# Substitutions in a minibinder directed at thioredoxin

The target is thioredoxin from Actinomycetes.

Target sequence: MPDDTAGLIELRAEDFEDVLAGNDFLVINFGASWCGPCRAFRTAYTDTADENRDITFALVDVEKQPELRTAFDVEAIPKIAVLRGGALVFAHEGALPEEALQDVLRQVRELDVEELRRAAAASRA

Starting binder sequence: SRESIRRILRRFIRELRDAIRRGDDIADFLEYFLRNFTPEQEREILRASNEREALRLLARYFHSAAQRYFRENGFAGYADALLFFFRFLRRV

The two are predicted to dock like this:
């Protein structure tokens, strides 16, 4: 039972496609065990996850998951990426105060993702 | 080596063209990427010190193009572009 409590998961390359497909609202924290700022941010991240149990919060160790590091173009850690409705709606390199992360999530909840999907599909037609 | 970096890049471009021919959902973005991928970007990738750095440069250019394209055309579809590139990385 170790890693899925409160929606928090350790994300690996082999799980990524399934996690992305199964979770319309996904937050990813890229870090590494040697990274002091990543450890300092973990409390804010965990507290935010505990307060938003309808959202999936993932962790990626960039040393163990080079394909994910490269795919998300991670240069500096910690990095936060927020995916909603198939879109990357927020990306930030650097730790965030809990208040800032909560504010980002509040704003993302207000996005009309079905409208965005329909608009994108219509413009391609 | 430089030769292996060339093979990686050729393979990536081939996979892009195959996806465009199939009419994949992200085909319009992939066409956009090819149109905007400059000879200078290609040269920078080919001069990378190793395969890992070449892939990081390629990822940088692909990610940057995706952000630009999907900002202008709606943000939906970015995850599919990301998956396309991620799948390529898994095969390298």
């Amino acid at each position: 039972m170790p890693d899925d409590t409160a929606g928090l998961i350790e994300l690996r390359a082999e799980d990524f496609e399934d996690v992305l497909a199964g979770n319309d609202f996904l937050v990813i924290n890229f870090g590494a065990s040697w990274c002091g700022p990543c450890r300092a941010f973990r409390t804010a991240y965990t507290d935010t996850a505990d307060e938003n149990r309808d959202i999936t919060f993932a962790l990626v160790d960039v040393e163990k998951q080079p394909e994910l590091r490269t795919a998300f173009d991670v240069e500096a850690i910690p990095k936060i990426a927020v995916l909603r409705g198939g879109a990357l709606v927020f990306a930030h390199e650097g730790a965030l105060p809990e208040e800032a992360l909560q504010d980002v999530l509040r704003q993302v909840r207000e996005l009309d993702v079905e409208e965005l999907r329909r608009a994108a599909a219509a413009s391609r037609a | 080596s430089r030769e292996s970096i060339r093979r990686i890049l050729r393979r990536f471009i081939r996979e892009l063209r195959d996806a465009i021919r199939r009419g994949d959902d992200i085909a319009d973005f992939l066409e956009y990427f090819l149109r905007n991928f400059t000879p200078e970007q290609e040269r920078e990738i080919l001069r990378a010190s190793n395969e890992r750095e070449a892939l990081r440069l390629l990822a940088r250019y692909f990610h940057s193009a995706a952000q630009r394209y999907f900002r202008e055309n709606g943000f939906a579809g970015y995850a599919d572009a990301l998956l396309f590139f991620f799948r390529f990385l898994r095969r390298v």

All structures and binding outcomes described here are computed predictions, and none has been tested by experiment.

1. Changing binder Leu83 to Ile leaves the predicted hold on the target much looser than in the template, the best design so far and at this point the starting sequence. Leu83, in helix 5, lies against target Phe16, Glu17 and Leu20, and Ile no longer reaches Phe16. Binder Leu82 also loses Phe16, Arg60 loses close contact with target Asp73, and Tyr78 loses its backbone hydrogen bond to target Gly86. Since the two residues are isomers, the likely cause is shape: Ile branches closer to the backbone.

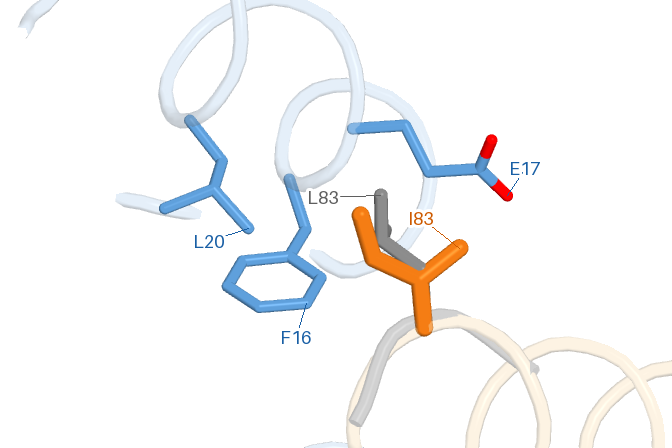
Leu83 to Ile beside target Phe16, Glu17 and Leu20, with the old side chain gray, the new one orange and target residues blue. Here and below, any dashes link polar atoms that lie close in one sampled model; the discussion ignores those that don't recur across predictions.

2. Between the template and the Arg90 to His variant, the better predicted binder is the template, by a wide margin. Arg90, near the end of helix 5, touches target Ala13 and Glu67. The variant cannot be placed reliably on the target, so its contacts are unknown. His is shorter and mostly uncharged, and may suit this acidic neighborhood less well.

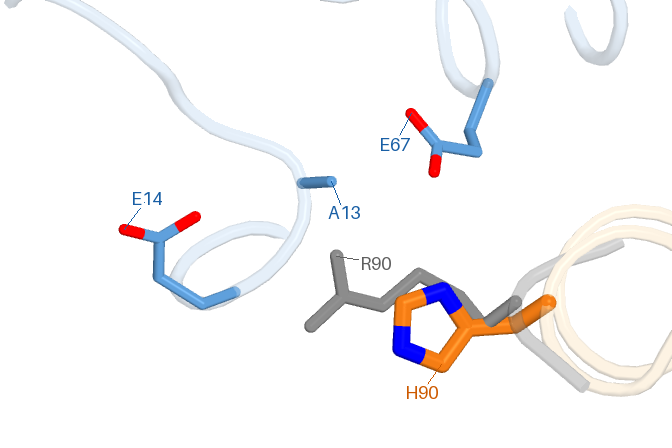
Arg90 to His, with target Ala13, Glu14 and Glu67.

3. Asp28 to Asn, placed in the template, leaves predicted binding about where it was. Asp28, in helix 2, only grazes target Arg124, and Asn makes no consistent contact. Elsewhere, binder His63 gains a hydrogen bond to the backbone of target Ala71, while Arg60 loses its salt bridge to target Asp73 and Tyr78 its bond to target Gly86. These shifts may offset one another, and the template is retained.

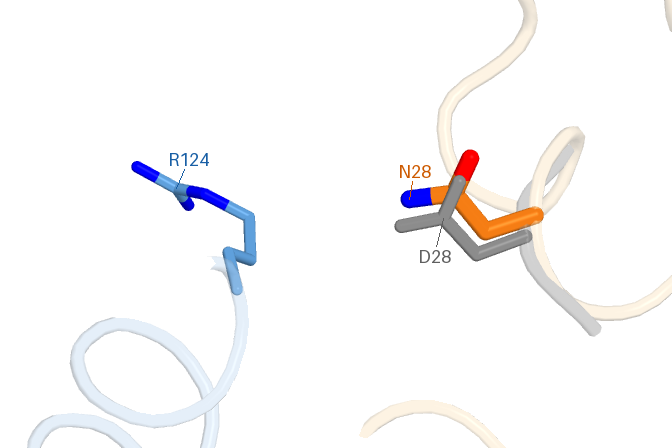
Asp28 to Asn, with target Arg124.

4. The net effect of His63 to Asn together with Tyr78 to Arg is to boost predicted binding, and this variant becomes the template. In helix 4, Asn63 keeps the contact His made with target Asp73 and adds a hydrogen bond to the backbone of target Ala71, a role well suited to an amide. In helix 5, Arg78 rests on target Leu88 as Tyr did, but the backbone bonds from binder positions 78 and 79 to target Gly86 are gone. Binder Ala79 trades target Leu20 for Ala87, Phe75 reaches target Val89, and Leu82 leaves target Ala71. The gain cannot be assigned to either substitution alone.

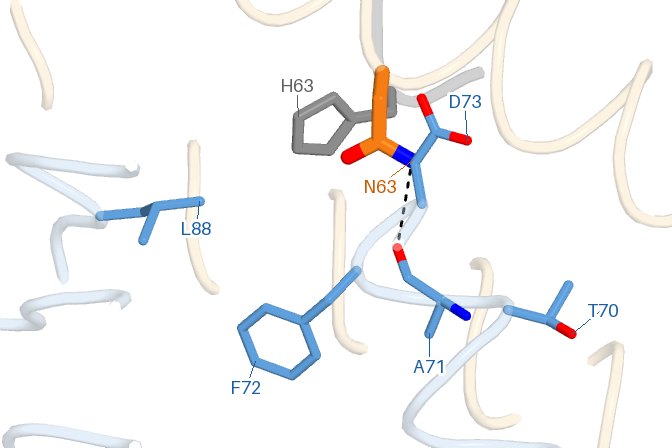
His63 to Asn, with target Thr70, Ala71, Phe72, Asp73 and Leu88.

5. Asn63 to Ile with Arg78 to Tyr greatly loosens the modelled hold on the target. Ile63 has no polar group on its side chain and only brushes target Ala71, giving up both the hydrogen bond and the contact with target Asp73. Tyr78 spreads over target Leu83, Ala87 and Leu88, and binder Ala79 regains its bond to target Gly86. However, binder Arg60 loses close contact with Asp73, and Arg52 approaches the like-charged target Arg69. A poorer polar fit along helix 4 is a plausible cause, although the substitutions are not separated.

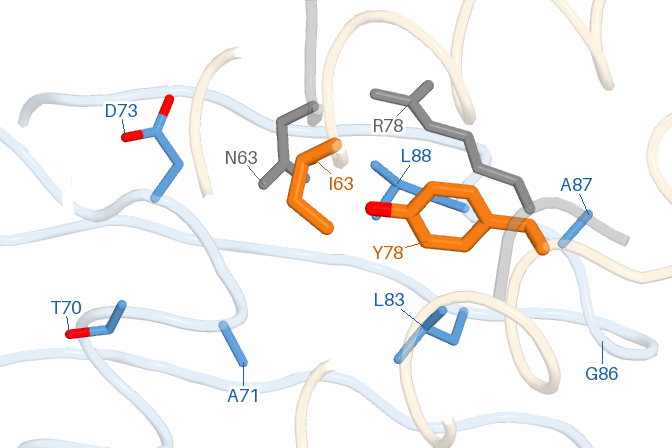
Arg78 to Tyr and Asn63 to Ile, with target Ala71, Asp73, Leu83, Ala87 and Leu88.

6. Of the template and the Asp25 to Pro variant, neither is predicted to be the clearly better binder. Asp25 sits in a binder loop and forms a salt bridge with target Arg124. Pro still touches that residue but has no charge to pair with it. This salt bridge therefore appears to contribute little, and the template keeps Asp25.

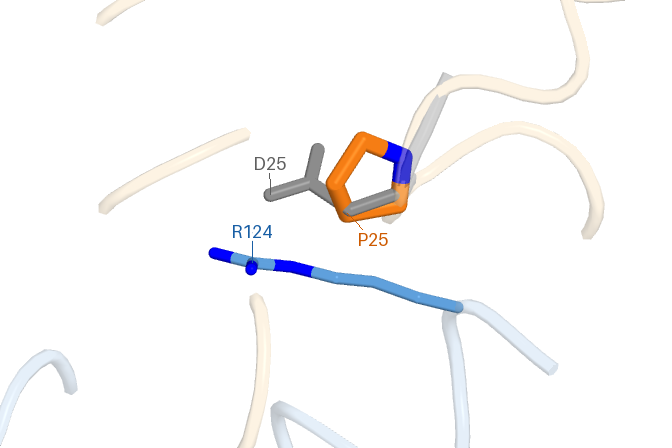
Asp25 to Pro, with target Arg124.

7. Arg90 to Phe shifts predicted binding sharply in the unfavorable direction. Phe retains the contacts with target Ala13 and Glu67 and adds Glu14, so lost contact does not explain the result. A nonpolar ring between glutamates probably complements them less well than a flexible, positively charged chain, even though Arg90 forms no salt bridge in the model.

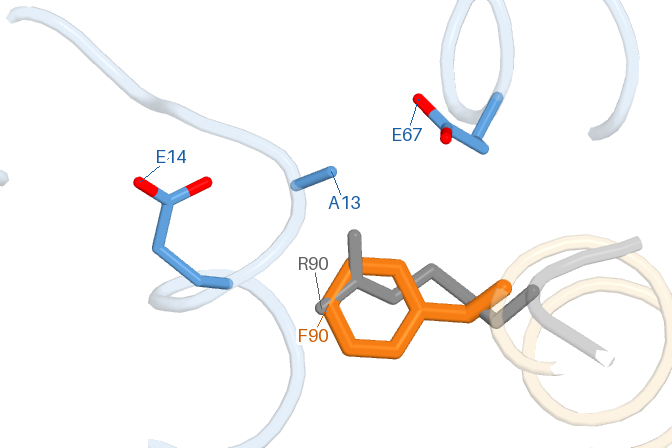
Arg90 to Phe, with target Ala13, Glu14 and Glu67.

8. Taken together, Asp25 to Pro and Ala79 to Gly leave predicted binding essentially unchanged. Pro25 again touches target Arg124 without a salt bridge. Ala79, early in helix 5, sits against target Gly86 and Ala87, whereas Gly only skims these and Leu88. Because Pro25 alone is also neutral, the methyl group of Ala79 seems dispensable. Neither substitution is carried forward.

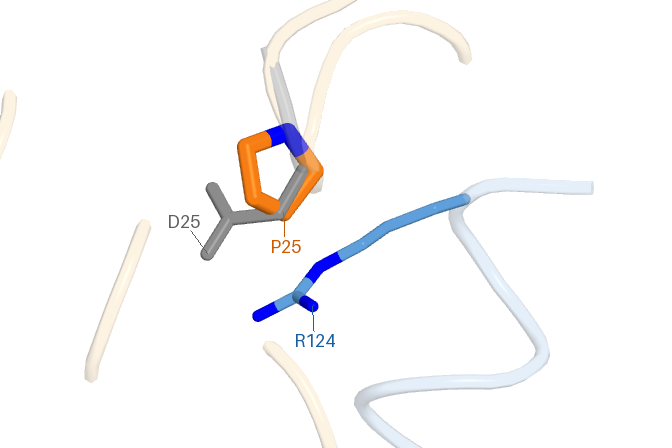
Asp25 to Pro in the double variant, with target Arg124.

9. Phe75 to Trp with Leu83 to Tyr leaves the computed hold far looser than that of the template. Phe75, in the loop before helix 5, touches target Val89, and binder Leu83 meets target Phe16 and Glu17. No dependable arrangement of the complex emerges for the variant. Both side chains grow, and the earlier Ile result suggests that position 83 is sensitive to shape, but either change could be responsible.

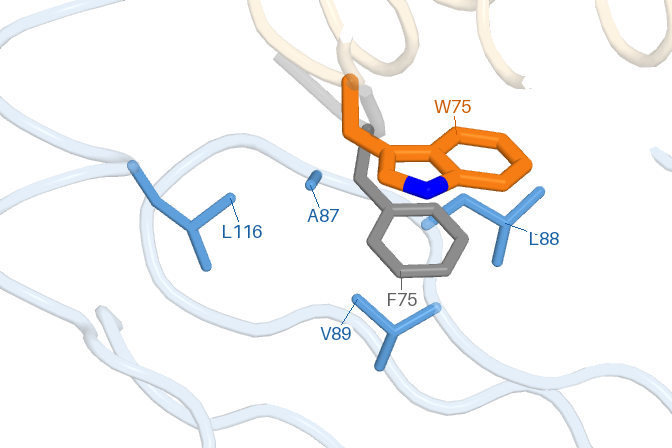
Phe75 to Trp, with target Ala87, Leu88, Val89 and Leu116.

10. Compared with the Arg90 to Pro variant, the template is predicted to be much the better binder. Pro loses the contacts with target Ala13 and Glu67 and makes no lasting replacement, and binder Ala79 parts from target Ala87. Pro may also disturb the end of the helix. What His, Phe and Pro have in common is that they lack the reach and firm positive charge of Arg, which suggests that these properties matter here.

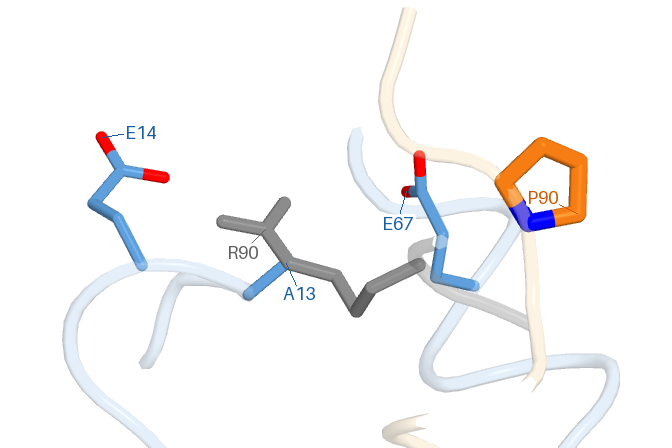
Arg90 to Pro, with target Ala13, Glu14 and Glu67.

11. Introducing Ala59 to Pro and Phe86 to Tyr into the template moves predicted binding strongly for the worse. Ala59, in helix 4, touches target Thr70. Phe86, in helix 5, nestles among target Ala13, Phe16, Glu67, Leu68 and Ala71. The position of the variant on the target is too uncertain to interpret. Pro could distort helix 4, and the Tyr hydroxyl could be hard to accommodate in a largely nonpolar pocket, but these possibilities cannot be distinguished.

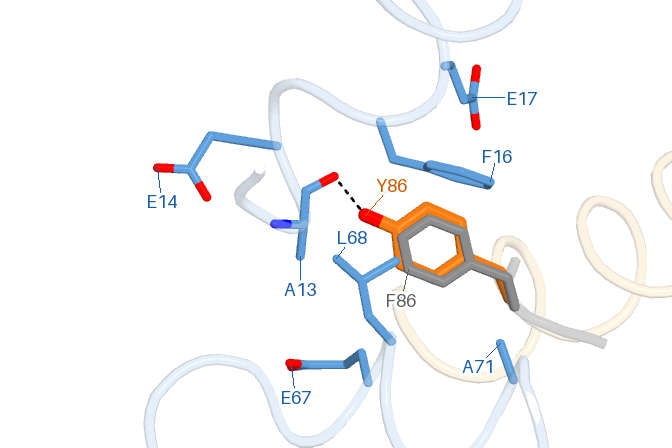
Phe86 to Tyr, with target Ala13, Phe16, Glu67, Leu68 and Ala71.

12. The overall effect of Leu83 to Ile with Leu89 to Phe is a large reduction in predicted binding. In the template, binder Leu83 contacts target Phe16 and Glu17, while Leu89, farther along helix 5, lies on target Glu67, Thr70 and Ala71. The variant yields no trustworthy binding geometry. Ile83 alone is strongly unfavorable in the starting design and may be enough to account for this, leaving the effect of Phe89 unresolved.

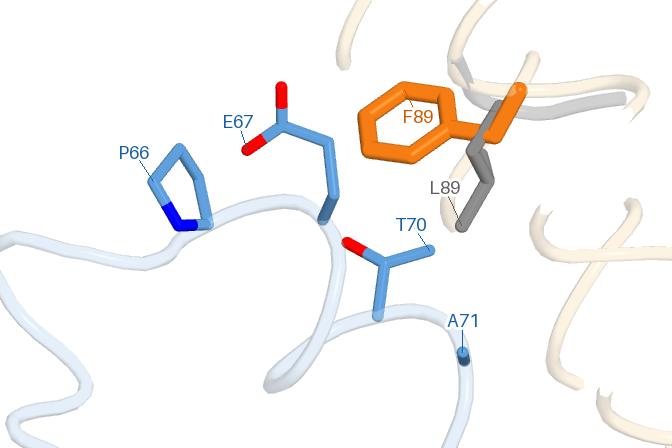
Leu89 to Phe, with target Pro66, Glu67, Thr70 and Ala71.

13. Ala79 to Glu with Leu82 to Tyr makes the predicted hold on the target much weaker. Ala79 sits close to target Gly86 and Ala87, and Leu82, a turn along helix 5, meets the rings of target Phe16 and Phe72. Where the variant would sit is unclear. Each substitution puts a larger, more polar group against a mostly nonpolar surface, so either could be costly.

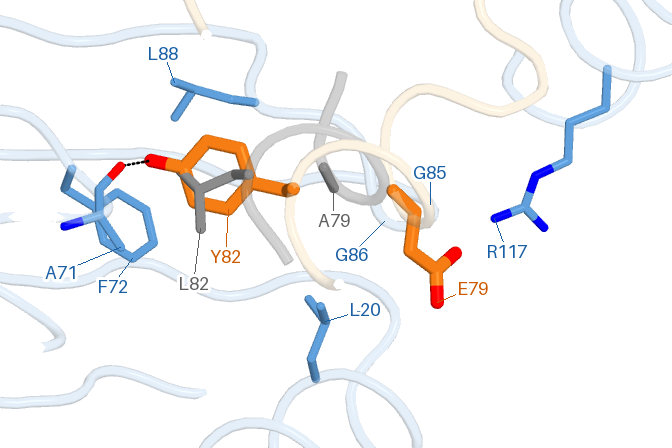
Ala79 to Glu and Leu82 to Tyr, with target Leu20, Ala71, Phe72, Gly86 and Leu88.

14. Of the template and the variant carrying Ala79 to Val and Leu89 to Phe, the template is the better predicted binder. Val79 keeps target Gly86 and Ala87 and extends to target Leu20 and Leu83. Phe89 keeps target Glu67 and Thr70 but exchanges Ala71 for Pro66. Binder Leu82 regains target Ala71, while Phe75 loses target Val89. The contacts offer no clear explanation, although added bulk at either position may alter how helix 5 is seated.

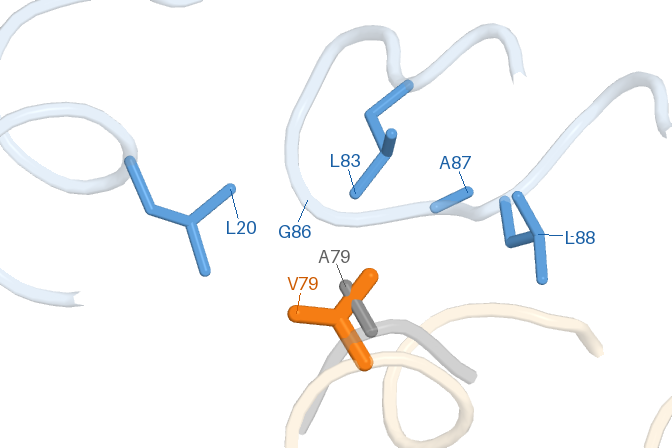
Ala79 to Val, with target Leu20, Leu83, Gly86, Ala87 and Leu88.

15. Phe75 to Pro, placed in the template, shifts predicted binding favorably, and the variant becomes the new template. This loop residue gives up target Val89 and instead meets target Ala87 and Leu116. Binder Ala79 also recovers its backbone hydrogen bond to target Gly86. The compact, rigid ring of Pro may shape the loop so that the start of helix 5 fits the target more closely.

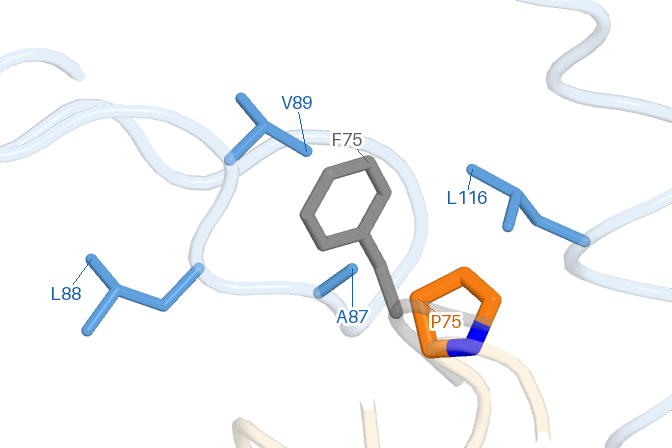
Phe75 to Pro, with target Ala87, Leu88, Val89 and Leu116.

16. What Asp25 to Trp and Ala79 to Lys do together is reduce predicted binding, so the template stands. Trp25 lies along target Ala120, Ser123 and Arg124 but cannot form the salt bridge. Lys79 preserves the backbone bond to target Gly86 and adds contact with target Leu20. The salt bridge appears dispensable from the Pro25 variants, so its loss is an unlikely explanation. The bulk of Trp, or a long charged chain beside nonpolar Leu20, may be the cause.

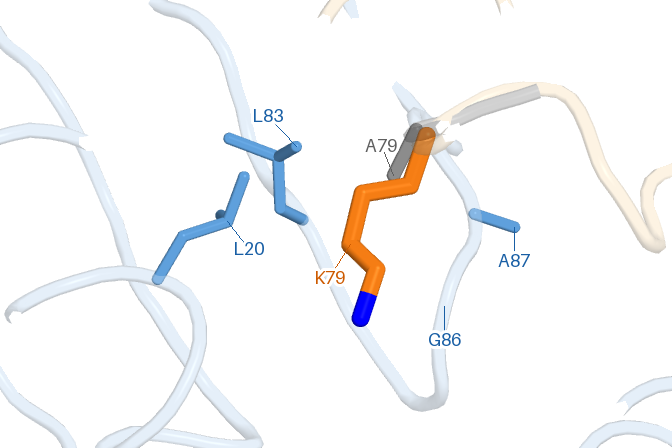
Ala79 to Lys, with target Leu20, Leu83, Gly86 and Ala87.

The best design overall carries His63 to Asn, Phe75 to Pro and Tyr78 to Arg. It is predicted to bind far better than the starting design, and its interface is modelled with confidence.

Final binder sequence: SRESIRRILRRFIRELRDAIRRGDDIADFLEYFLRNFTPEQEREILRASNEREALRLLARYFNSAAQRYFRENGPAGRADALLFFFRFLRRV

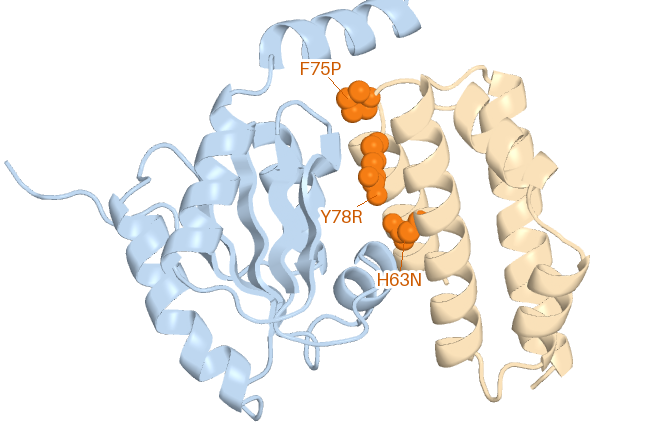
The final complex, with the target pale blue, the binder pale orange and side chains that differ from the start shown as orange spheres.

For this target, the predictions favor a nonpolar face on binder helix 5. Leu82, Leu83 and Phe86 gather around target Phe16, and Leu89 covers target Thr70 and Ala71. Every variant that reshapes or enlarges these residues fares worse, although only Ile83 is tested alone. Position 90 favors Arg over His, Phe or Pro beside target Glu67. Binder Arg87 and Arg60, never varied, form salt bridges with target Glu17 and with target Asp73 and Glu75, respectively.

Near target Gly86 to Leu88, the predictions favor Pro at binder position 75 and a small residue at 79, where Gly is tolerated and larger residues appear only in poorer double variants. Asn63, which hydrogen bonds to the backbone of target Ala71, is favored as a pair with Arg78, which lies on target Leu88. The negative charges at binder positions 25 and 28 seem to matter little. The changes to avoid are altered shape or extra bulk on the nonpolar face and replacement of Arg90, even when the new side chain touches more of the target.